A proline in a surface loop of PqqA binding protein, closely followed by a run of acidic residues, is the landmark of the site this nanobody addresses. Nothing here comes from the bench: both the structures and the effect of each mutation are computed predictions.

Target: MSLPSLDSVPMLRRGFRFQFEPAQDCHVLLYPEGMVKLNDSAGEILKLVDGRRDVAAIVAALRERFPEVPGIDEDILAFLEVAHAQFWIELQ

Starting nanobody: EVQLVESGGGLVQPGRSLTLSCAASGFSITDFTMGWYRQAPGKQRELVAAIRRTSIKYADSVKGRFTISRDNAKNSIYLQMNSLRPEDTALYYCAAWSSVLLKDYWGQGTQVTVSS

Predicted starting complex, target first:
């Protein structure tokens, strides 16, 4: 598996919905066959997956919001690779 | 069972030092971001120090005074707190998180009180 390029643009695949689920007190990905419960860091990344901004912009935004979090670019790239492999997102 | 267990808190005078320890069980810390948070009464919880692989970050308020370290063999992280001030008084939590594994783990916290 290779990490996504910085200029690719991630977008949720059709059939997936990203939302906050009050009963779970967390963000989730909903799809016809089920639900993926997200932790805080995955939720923060997916908030920025909009089909318009590229990976570099996502990294820059999260570095600015969480300046005390080390290695955040590596974590974001690893997450996006797994999300792509799981068919949650497309990379354009 | 996953656990993060903090130890080393206590009451100390200003200018003194403490070492906090956090032992993880039920998972390996090597693929997680590990961090120390603190929360003073009436304040929001704040990230104080964190380590991921070889990268380390500190809150500005503790730079030069606090040092985070990790011992993968003991599955533990540490926070060396030097030159303690009354404003460092807080409940200190160990935390571990991974966006890839979709896991957040928290300890119950250890109290640090810096007072004359």
């Amino acid at each position: 598996m290779s990490l996504p390029s910085l200029d690719s643009v991630p977008m949720l695949r059709r059939g997936f919905r990203f939302q906050f689920e009050p009963a779970q007190d967390c963000h989730v990905l909903l799809y016809p066959e089920g639900m993926v419960k997200l932790n805080d860091s995955a939720g923060e990344i997916l908030k920025l997956v909009d089909g318009r901004r590229d990976v570099a912009a996502i990294v820059a935004a999260l570095r600015e919001r969480f300046p005390e979090v080390p290695g955040i670019d590596e974590d974001i790239l690893a997450f996006l690779e797994v999300a792509h492999a799981q068919f949650w997102i497309e990379l354009q | 069972e996953v656990q993060l267990v903090e130890s080393g808190g206590g009451l100390v005078q200003p200018g003194r030092s403490l070492t906090l320890s956090c032992a993880a069980s039920g998972f390996s810390i090597t693929d997680f971001t590990m961090g120390w948070y603190r929360q003073a009464p009436g304040k929001q919880r704040e990230l104080v120090a964190a380590i991921r692989r070889t990268s380390i970050k500190y809150a500005d308020s503790v730079k030069g005074r606090f040092t985070i370290s990790r011992d993968n063999a003991k599955n533990s992280i540490y926070l060396q707190m030097n030159s303690l001030r009354p404003e460092d008084t807080a409940l200190y939590y160990c935390a571990a998180w991974s966006s890839v594994l979709l896991k957040d783990y928290w300890g119950q916290g250890t109290q640090v009180t810096v007072s004359s």

Numbering is sequential along each chain, with no antibody scheme applied. The binder's CDR2 gathers around that proline, target Pro70, and reaches target Glu74 and Asp75. CDR3 runs along target Leu38 and Asn39 and meets the helices bearing Ser41, Ala42, Ala78 and Phe79. Every mutation is in the binder and is judged against the parent, the best design so far.

## Round 1: Tyr58Phe

Tyr58, in CDR2, only grazes target Glu68. With phenylalanine there, the modelled interface improves, and this variant becomes the parent. Phe58 makes the same marginal contact, so the contacts do not explain the gain.

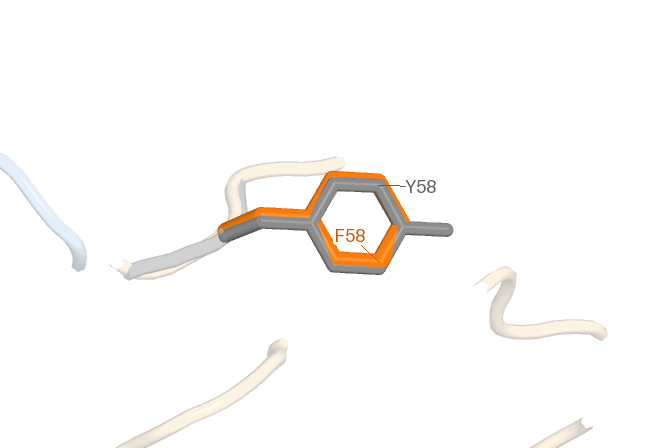
Tyr58Phe, with the old side chain gray and the new one orange; target residues, blue in close-ups, are too distant to appear here. Dashes in these pictures mark polar contacts in a single prediction; some don't hold up in repeat predictions, and the text doesn't count them.

## Round 2: Asp31Thr

Asp31 sits in CDR1 without any persistent target contact. The threonine variant is expected to be a much weaker binder and is dropped. Thr31 has no lasting partner either, leaving the cause unclear.

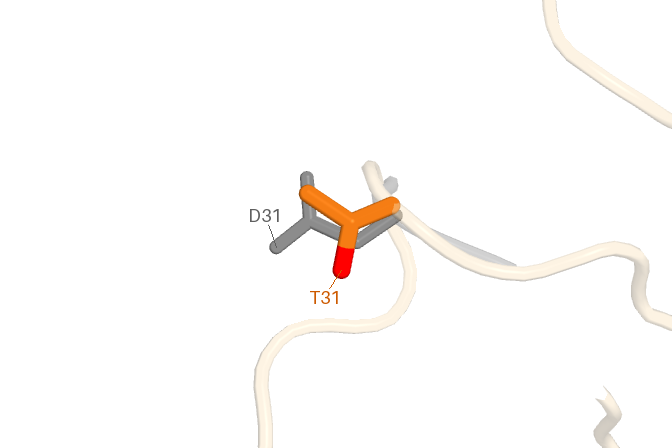
Asp31Thr, with no target residue near enough to draw.

## Round 3: Ser99Tyr

Ser99, in CDR3, nestles against target Ser41, Ala42 and Phe79, with a hydrogen bond to Asp75 and a backbone hydrogen bond to Ser41. Tyrosine sharply reduces predicted binding. The variant cannot be placed reliably on the target, probably because the ring is too large for this niche.

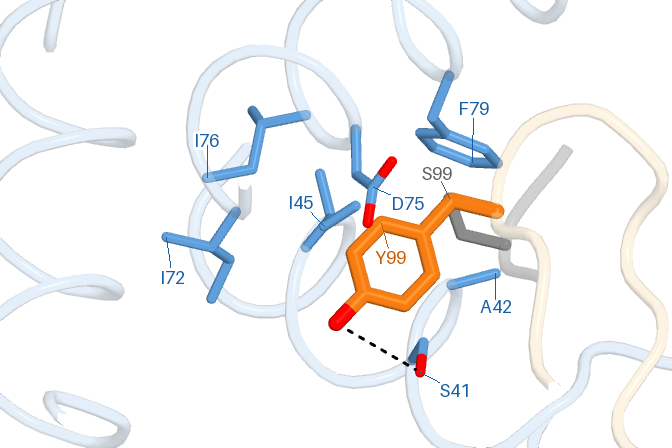
Ser99Tyr among target Ser41, Ala42, Ile45, Asp75 and Phe79.

## Round 4: Ser99Asp

Aspartate replaces the same serine, whose hydroxyl bonds to target Asp75. The modelled interface deteriorates badly, and no dependable pose emerges. A likely reason is that a carboxylate would face a like charge in a confined space.

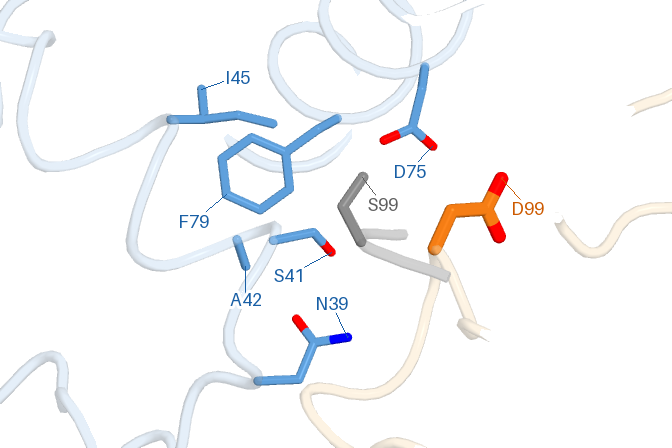
Ser99Asp overlaid on the parent's pose, with target Ser41, Ala42, Asp75 and Phe79.

## Round 5: Ser99Val

Valine puts a small nonpolar branch where serine meets target Ser41 and Asp75. This is expected to hurt, so Ser99 stays. Val99 still fits against target Ser41, Ala42, Asp75 and Phe79, but both hydrogen bonds vanish, suggesting that packing alone cannot replace them. Binder Arg52 and Ser55 also lose some packing, while binder Asp104 gains a hydrogen bond to the backbone of target Asp40.

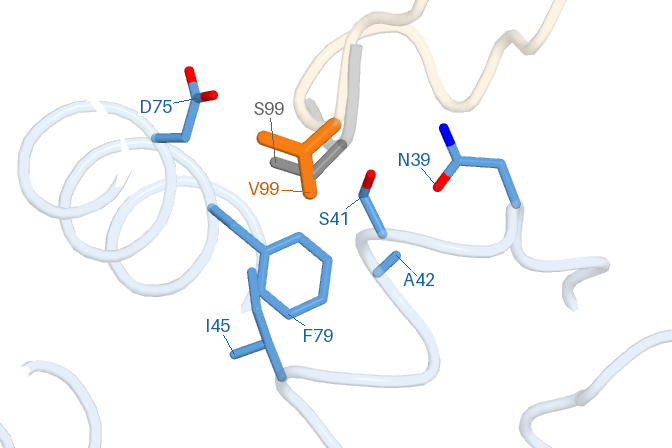
Ser99Val beside target Ser41, Ala42, Asp75 and Phe79.

## Round 6: Leu102Trp

Leu102, in CDR3, rests on target Leu38. Predicted binding is greatly reduced with tryptophan, and leucine is kept. There is no trustworthy pose to inspect, but the indole may be too bulky where CDR3 lies close along the target.

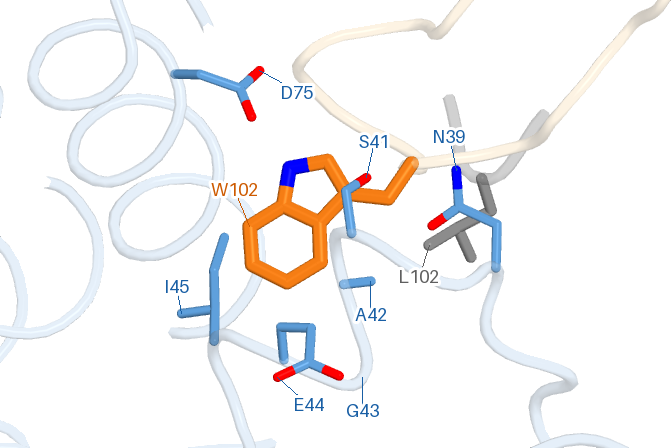
Leu102Trp overlaid on the parent's pose, near target Asn39, Ser41, Ala42 and Ile45.

## Round 7: Arg52His

Arg52, in CDR2, lies across target Pro70, Gly71, Glu74 and Asp75, forming salt bridges with both acids. Histidine leaves predicted binding essentially unchanged, and the parent keeps arginine. His52 touches only Pro70 and Gly71, which implies that these salt bridges add little in this background.

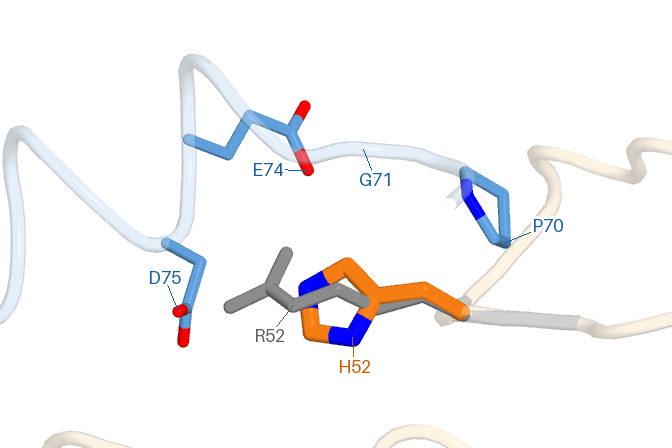
Arg52His with target Pro70, Gly71, Glu74 and Asp75.

## Round 8: Ser55Arg

Ser55, also in CDR2, contacts only target Pro70. The arginine variant is expected to be a stronger binder and takes over as parent. Arg55 covers target Pro70 and Gly71 and forms salt bridges with Asp73 and Glu74. Reaching those acids plausibly outweighs its closeness to the positive target Arg63.

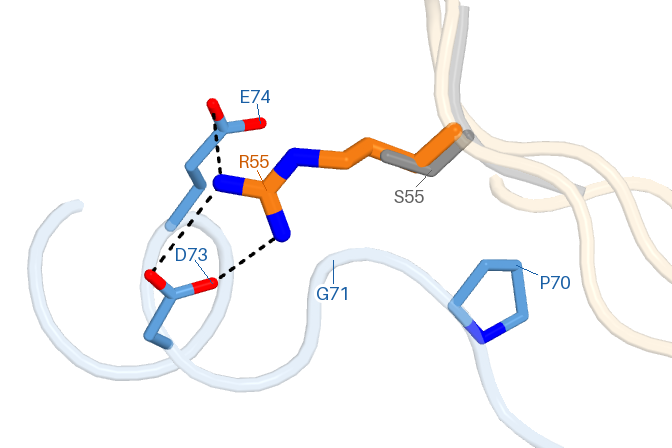
Ser55Arg with target Pro70, Gly71, Asp73 and Glu74.

## Round 9: Ser99Ile

Isoleucine takes the place of the serine bonded to target Ser41 and Asp75. It is expected to hurt severely and is not retained. No convincing pose results; isoleucine lacks the hydroxyl, as valine does, and its extra carbon probably adds crowding.

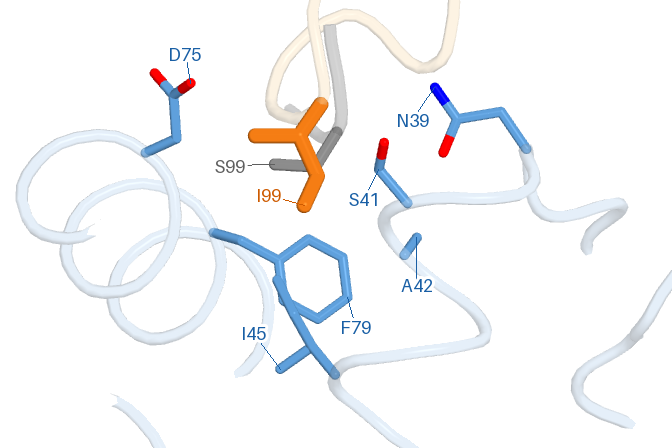
Ser99Ile among target Ser41, Ala42, Ile45, Asp75 and Phe79.

## Round 10: Lys57Gly

Lys57, in CDR2, stretches along target Glu68, Val69 and Pro70. The modelled interface improves when the side chain is removed, and Gly57 is carried forward. Glycine merely brushes Glu68 and Pro70. Binder Thr33 and Arg52 both leave target Pro70, and Arg52 also leaves Gly71. These losses do not account for a gain, though a more flexible backbone might let CDR2 settle better.

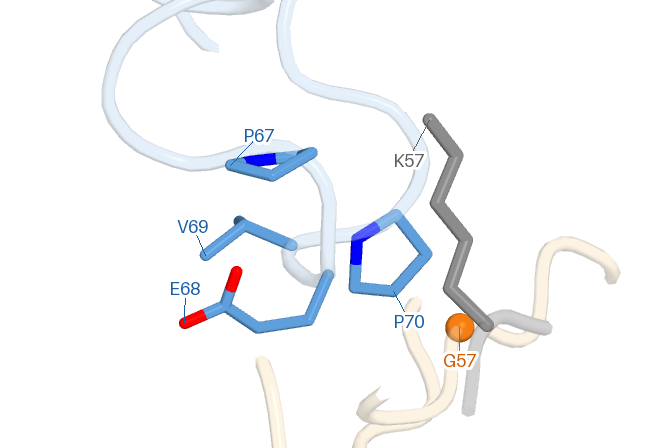
Lys57Gly beside target Pro67, Glu68, Val69 and Pro70.

## Round 11: Ile51Pro

Ile51, near the start of CDR2, has only a glancing contact with target Pro70. Proline makes for a far weaker predicted binder, with no reliable pose, and is discarded. Its ring restricts the backbone and removes an amide hydrogen, which could distort the strand supporting CDR2.

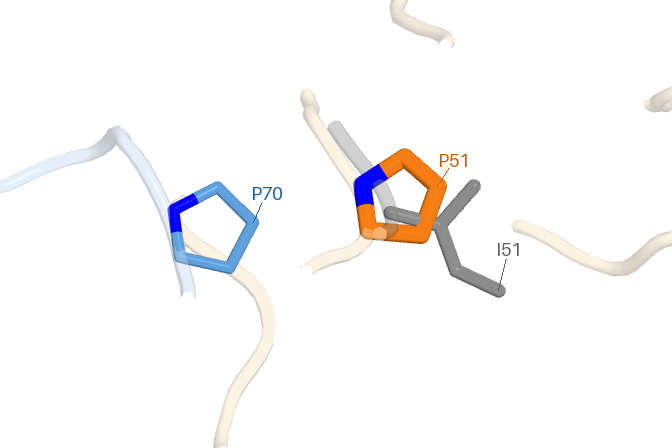
Ile51Pro overlaid on the parent's pose, with target Pro70.

## Round 12: Arg55Val

Arg55 spans target Pro70 and Gly71 to pair with Asp73 and Glu74. Predicted binding is reduced with valine, so arginine remains. Val55 holds only Pro70. Binder Arg52 returns to Pro70 and Gly71, but apparently cannot make up for the missing salt bridges.

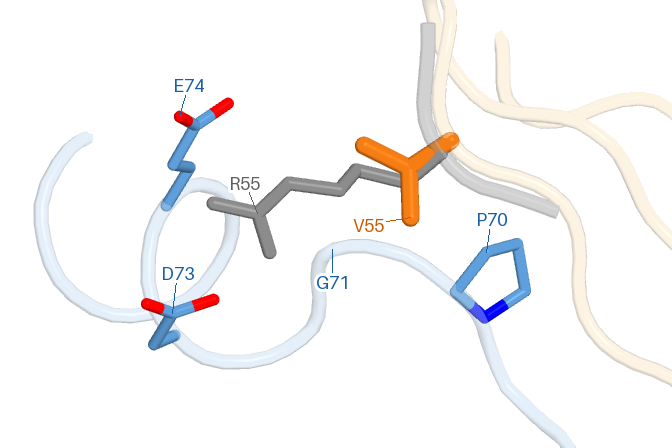
Arg55Val with target Pro70, Gly71, Asp73 and Glu74.

## Round 13: Phe58Tyr

This mutation restores the starting tyrosine where Phe58 skims target Glu68. The modelled interface is about as good as before, and Phe58 stays. The faint contact persists, so the advantage seen in round 1 may depend on the surrounding sequence.

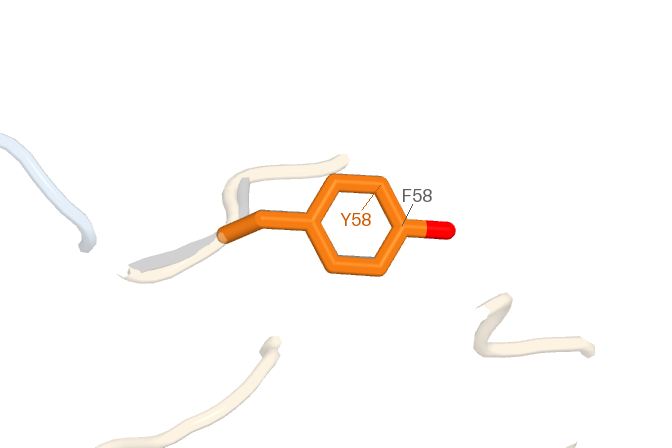
Phe58Tyr, with no target residue within drawing range.

## Round 14: Ser98Thr

Ser98, in CDR3, makes a backbone hydrogen bond to target Asn39. Threonine is expected to hurt greatly, and the parent stands. The pose becomes uncertain; perhaps a branch so near the main chain crowds the loop or changes its shape.

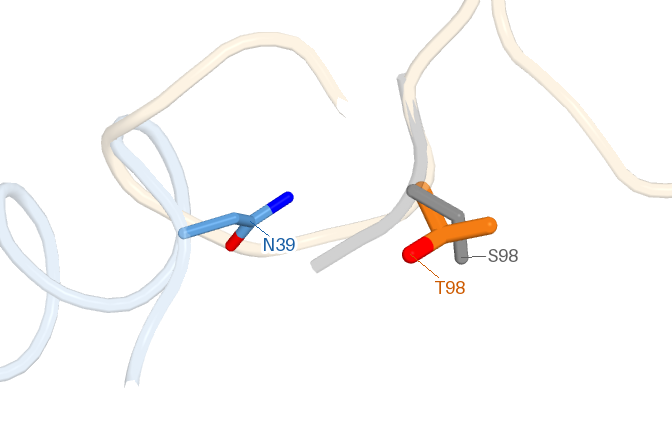
Ser98Thr overlaid on the parent's pose, with target Asn39.

## Round 15: Ile51Leu

Leucine replaces the isoleucine at the fringe of target Pro70. Predicted binding holds roughly level, and Ile51 is kept. Leu51 is equally peripheral, while binder framework residue Leu47 picks up target Val69. Set beside proline, this suggests that a hydrophobic residue with an ordinary backbone suffices.

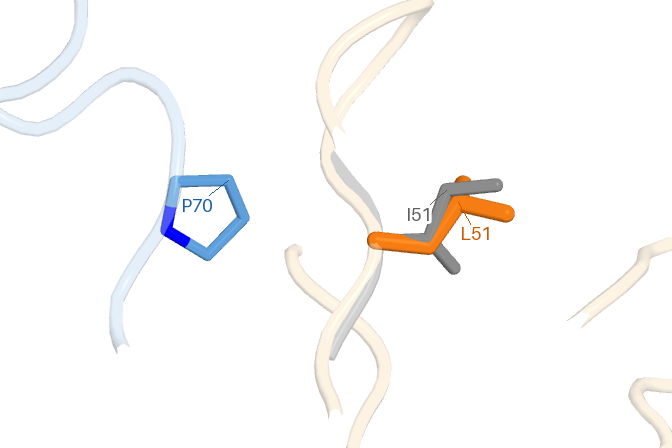
Ile51Leu near target Pro70.

## Round 16: Ser99His

Histidine brings a polar ring to the spot where serine touches target Ser41, Ala42, Asp75 and Phe79. The modelled interface deteriorates steeply, leaving no credible pose, and serine is retained. Histidine can donate a hydrogen bond, so size is the likelier obstacle.

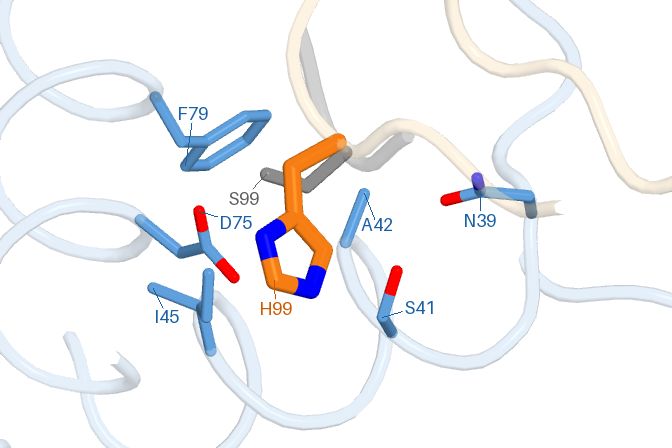
Ser99His among target Ser41, Ala42, Asp75 and Phe79.

## Round 17: Lys103Asp

Lys103, in CDR3, forms a backbone hydrogen bond with target Asn39. The aspartate variant is expected to be a far weaker binder and is set aside. Asp103 hardly reaches Asn39, and binder Asp104 loses its bond to the backbone of target Asp40. Another negative charge near those two aspartates may push the loop away.

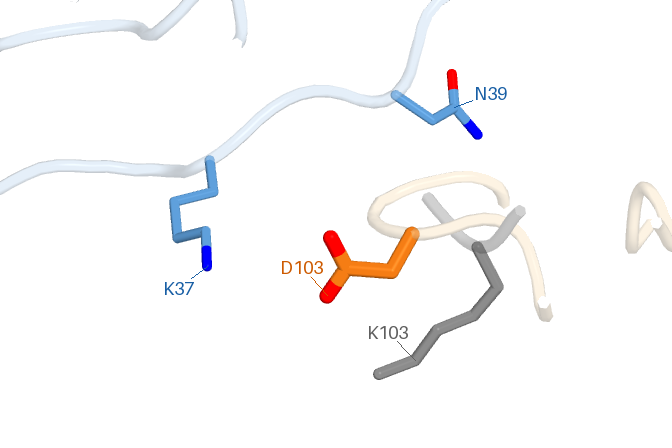
Lys103Asp with target Lys37 and Asn39.

## Round 18: Arg55Tyr

Tyrosine replaces the arginine paired with target Asp73 and Glu74. Predicted binding is heavily reduced, and Arg55 stays. Tyr55 lies against target Pro70, Gly71 and Glu74 and hydrogen-bonds to Glu74; binder Arg53 gains a salt bridge to that acid as Arg52 stops packing against it. A neutral ring seems a poor substitute for a flexible positive side chain.

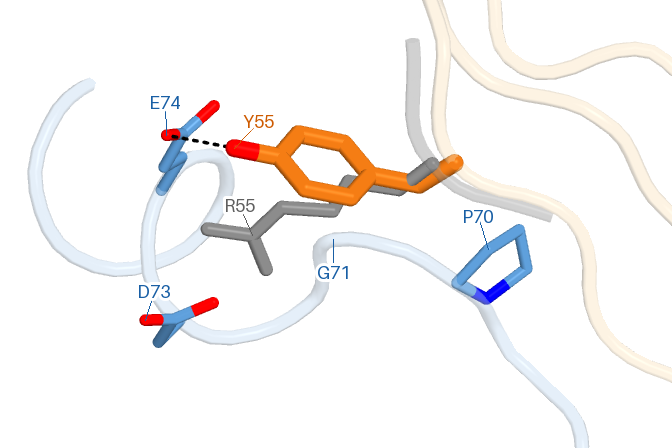
Arg55Tyr with target Pro70, Gly71, Asp73 and Glu74.

## The resulting design

The best design overall is Ser55Arg/Lys57Gly/Tyr58Phe. Its interface is modelled with confidence, and it is expected to be a much stronger binder than the start.

Final nanobody: EVQLVESGGGLVQPGRSLTLSCAASGFSITDFTMGWYRQAPGKQRELVAAIRRTRIGFADSVKGRFTISRDNAKNSIYLQMNSLRPEDTALYYCAAWSSVLLKDYWGQGTQVTVSS

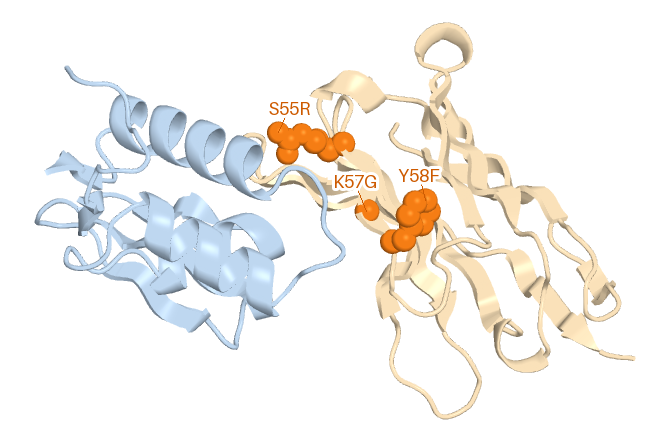
The whole final complex, target pale blue and binder pale orange, with Ser55Arg/Lys57Gly/Tyr58Phe as orange spheres.

## What this target wants

The predictions favor a closely fitted CDR3. Binder position 99 calls for serine, small enough to sit against target Ala42 and Phe79 while bonding to Asp75; valine is unfavorable, and the larger or acidic replacements tried are far more so. Binder Ser98, Lys103 and Asp104 hold target Asn39 through hydrogen bonds, and binder Leu102 covers target Leu38. Branching at 98, a large ring at 102 and an acid at 103 are best avoided. Binder Trp97 and Val100 add hydrophobic contacts with target Val69 and Ala78, though neither is varied here.

In CDR2, the predictions favor arginine at 55, crossing target Pro70 and Gly71 to reach Asp73 and Glu74, and glycine over lysine at 57. The salt bridges of binder Arg52 look less important, at least while 55 is serine. Position 58 takes phenylalanine or tyrosine in the final background, and 51 accepts leucine but not proline. In CDR1, Asp31 is strongly preferred to threonine despite having no steady partner, so a residue outside the modelled interface is not necessarily free to change.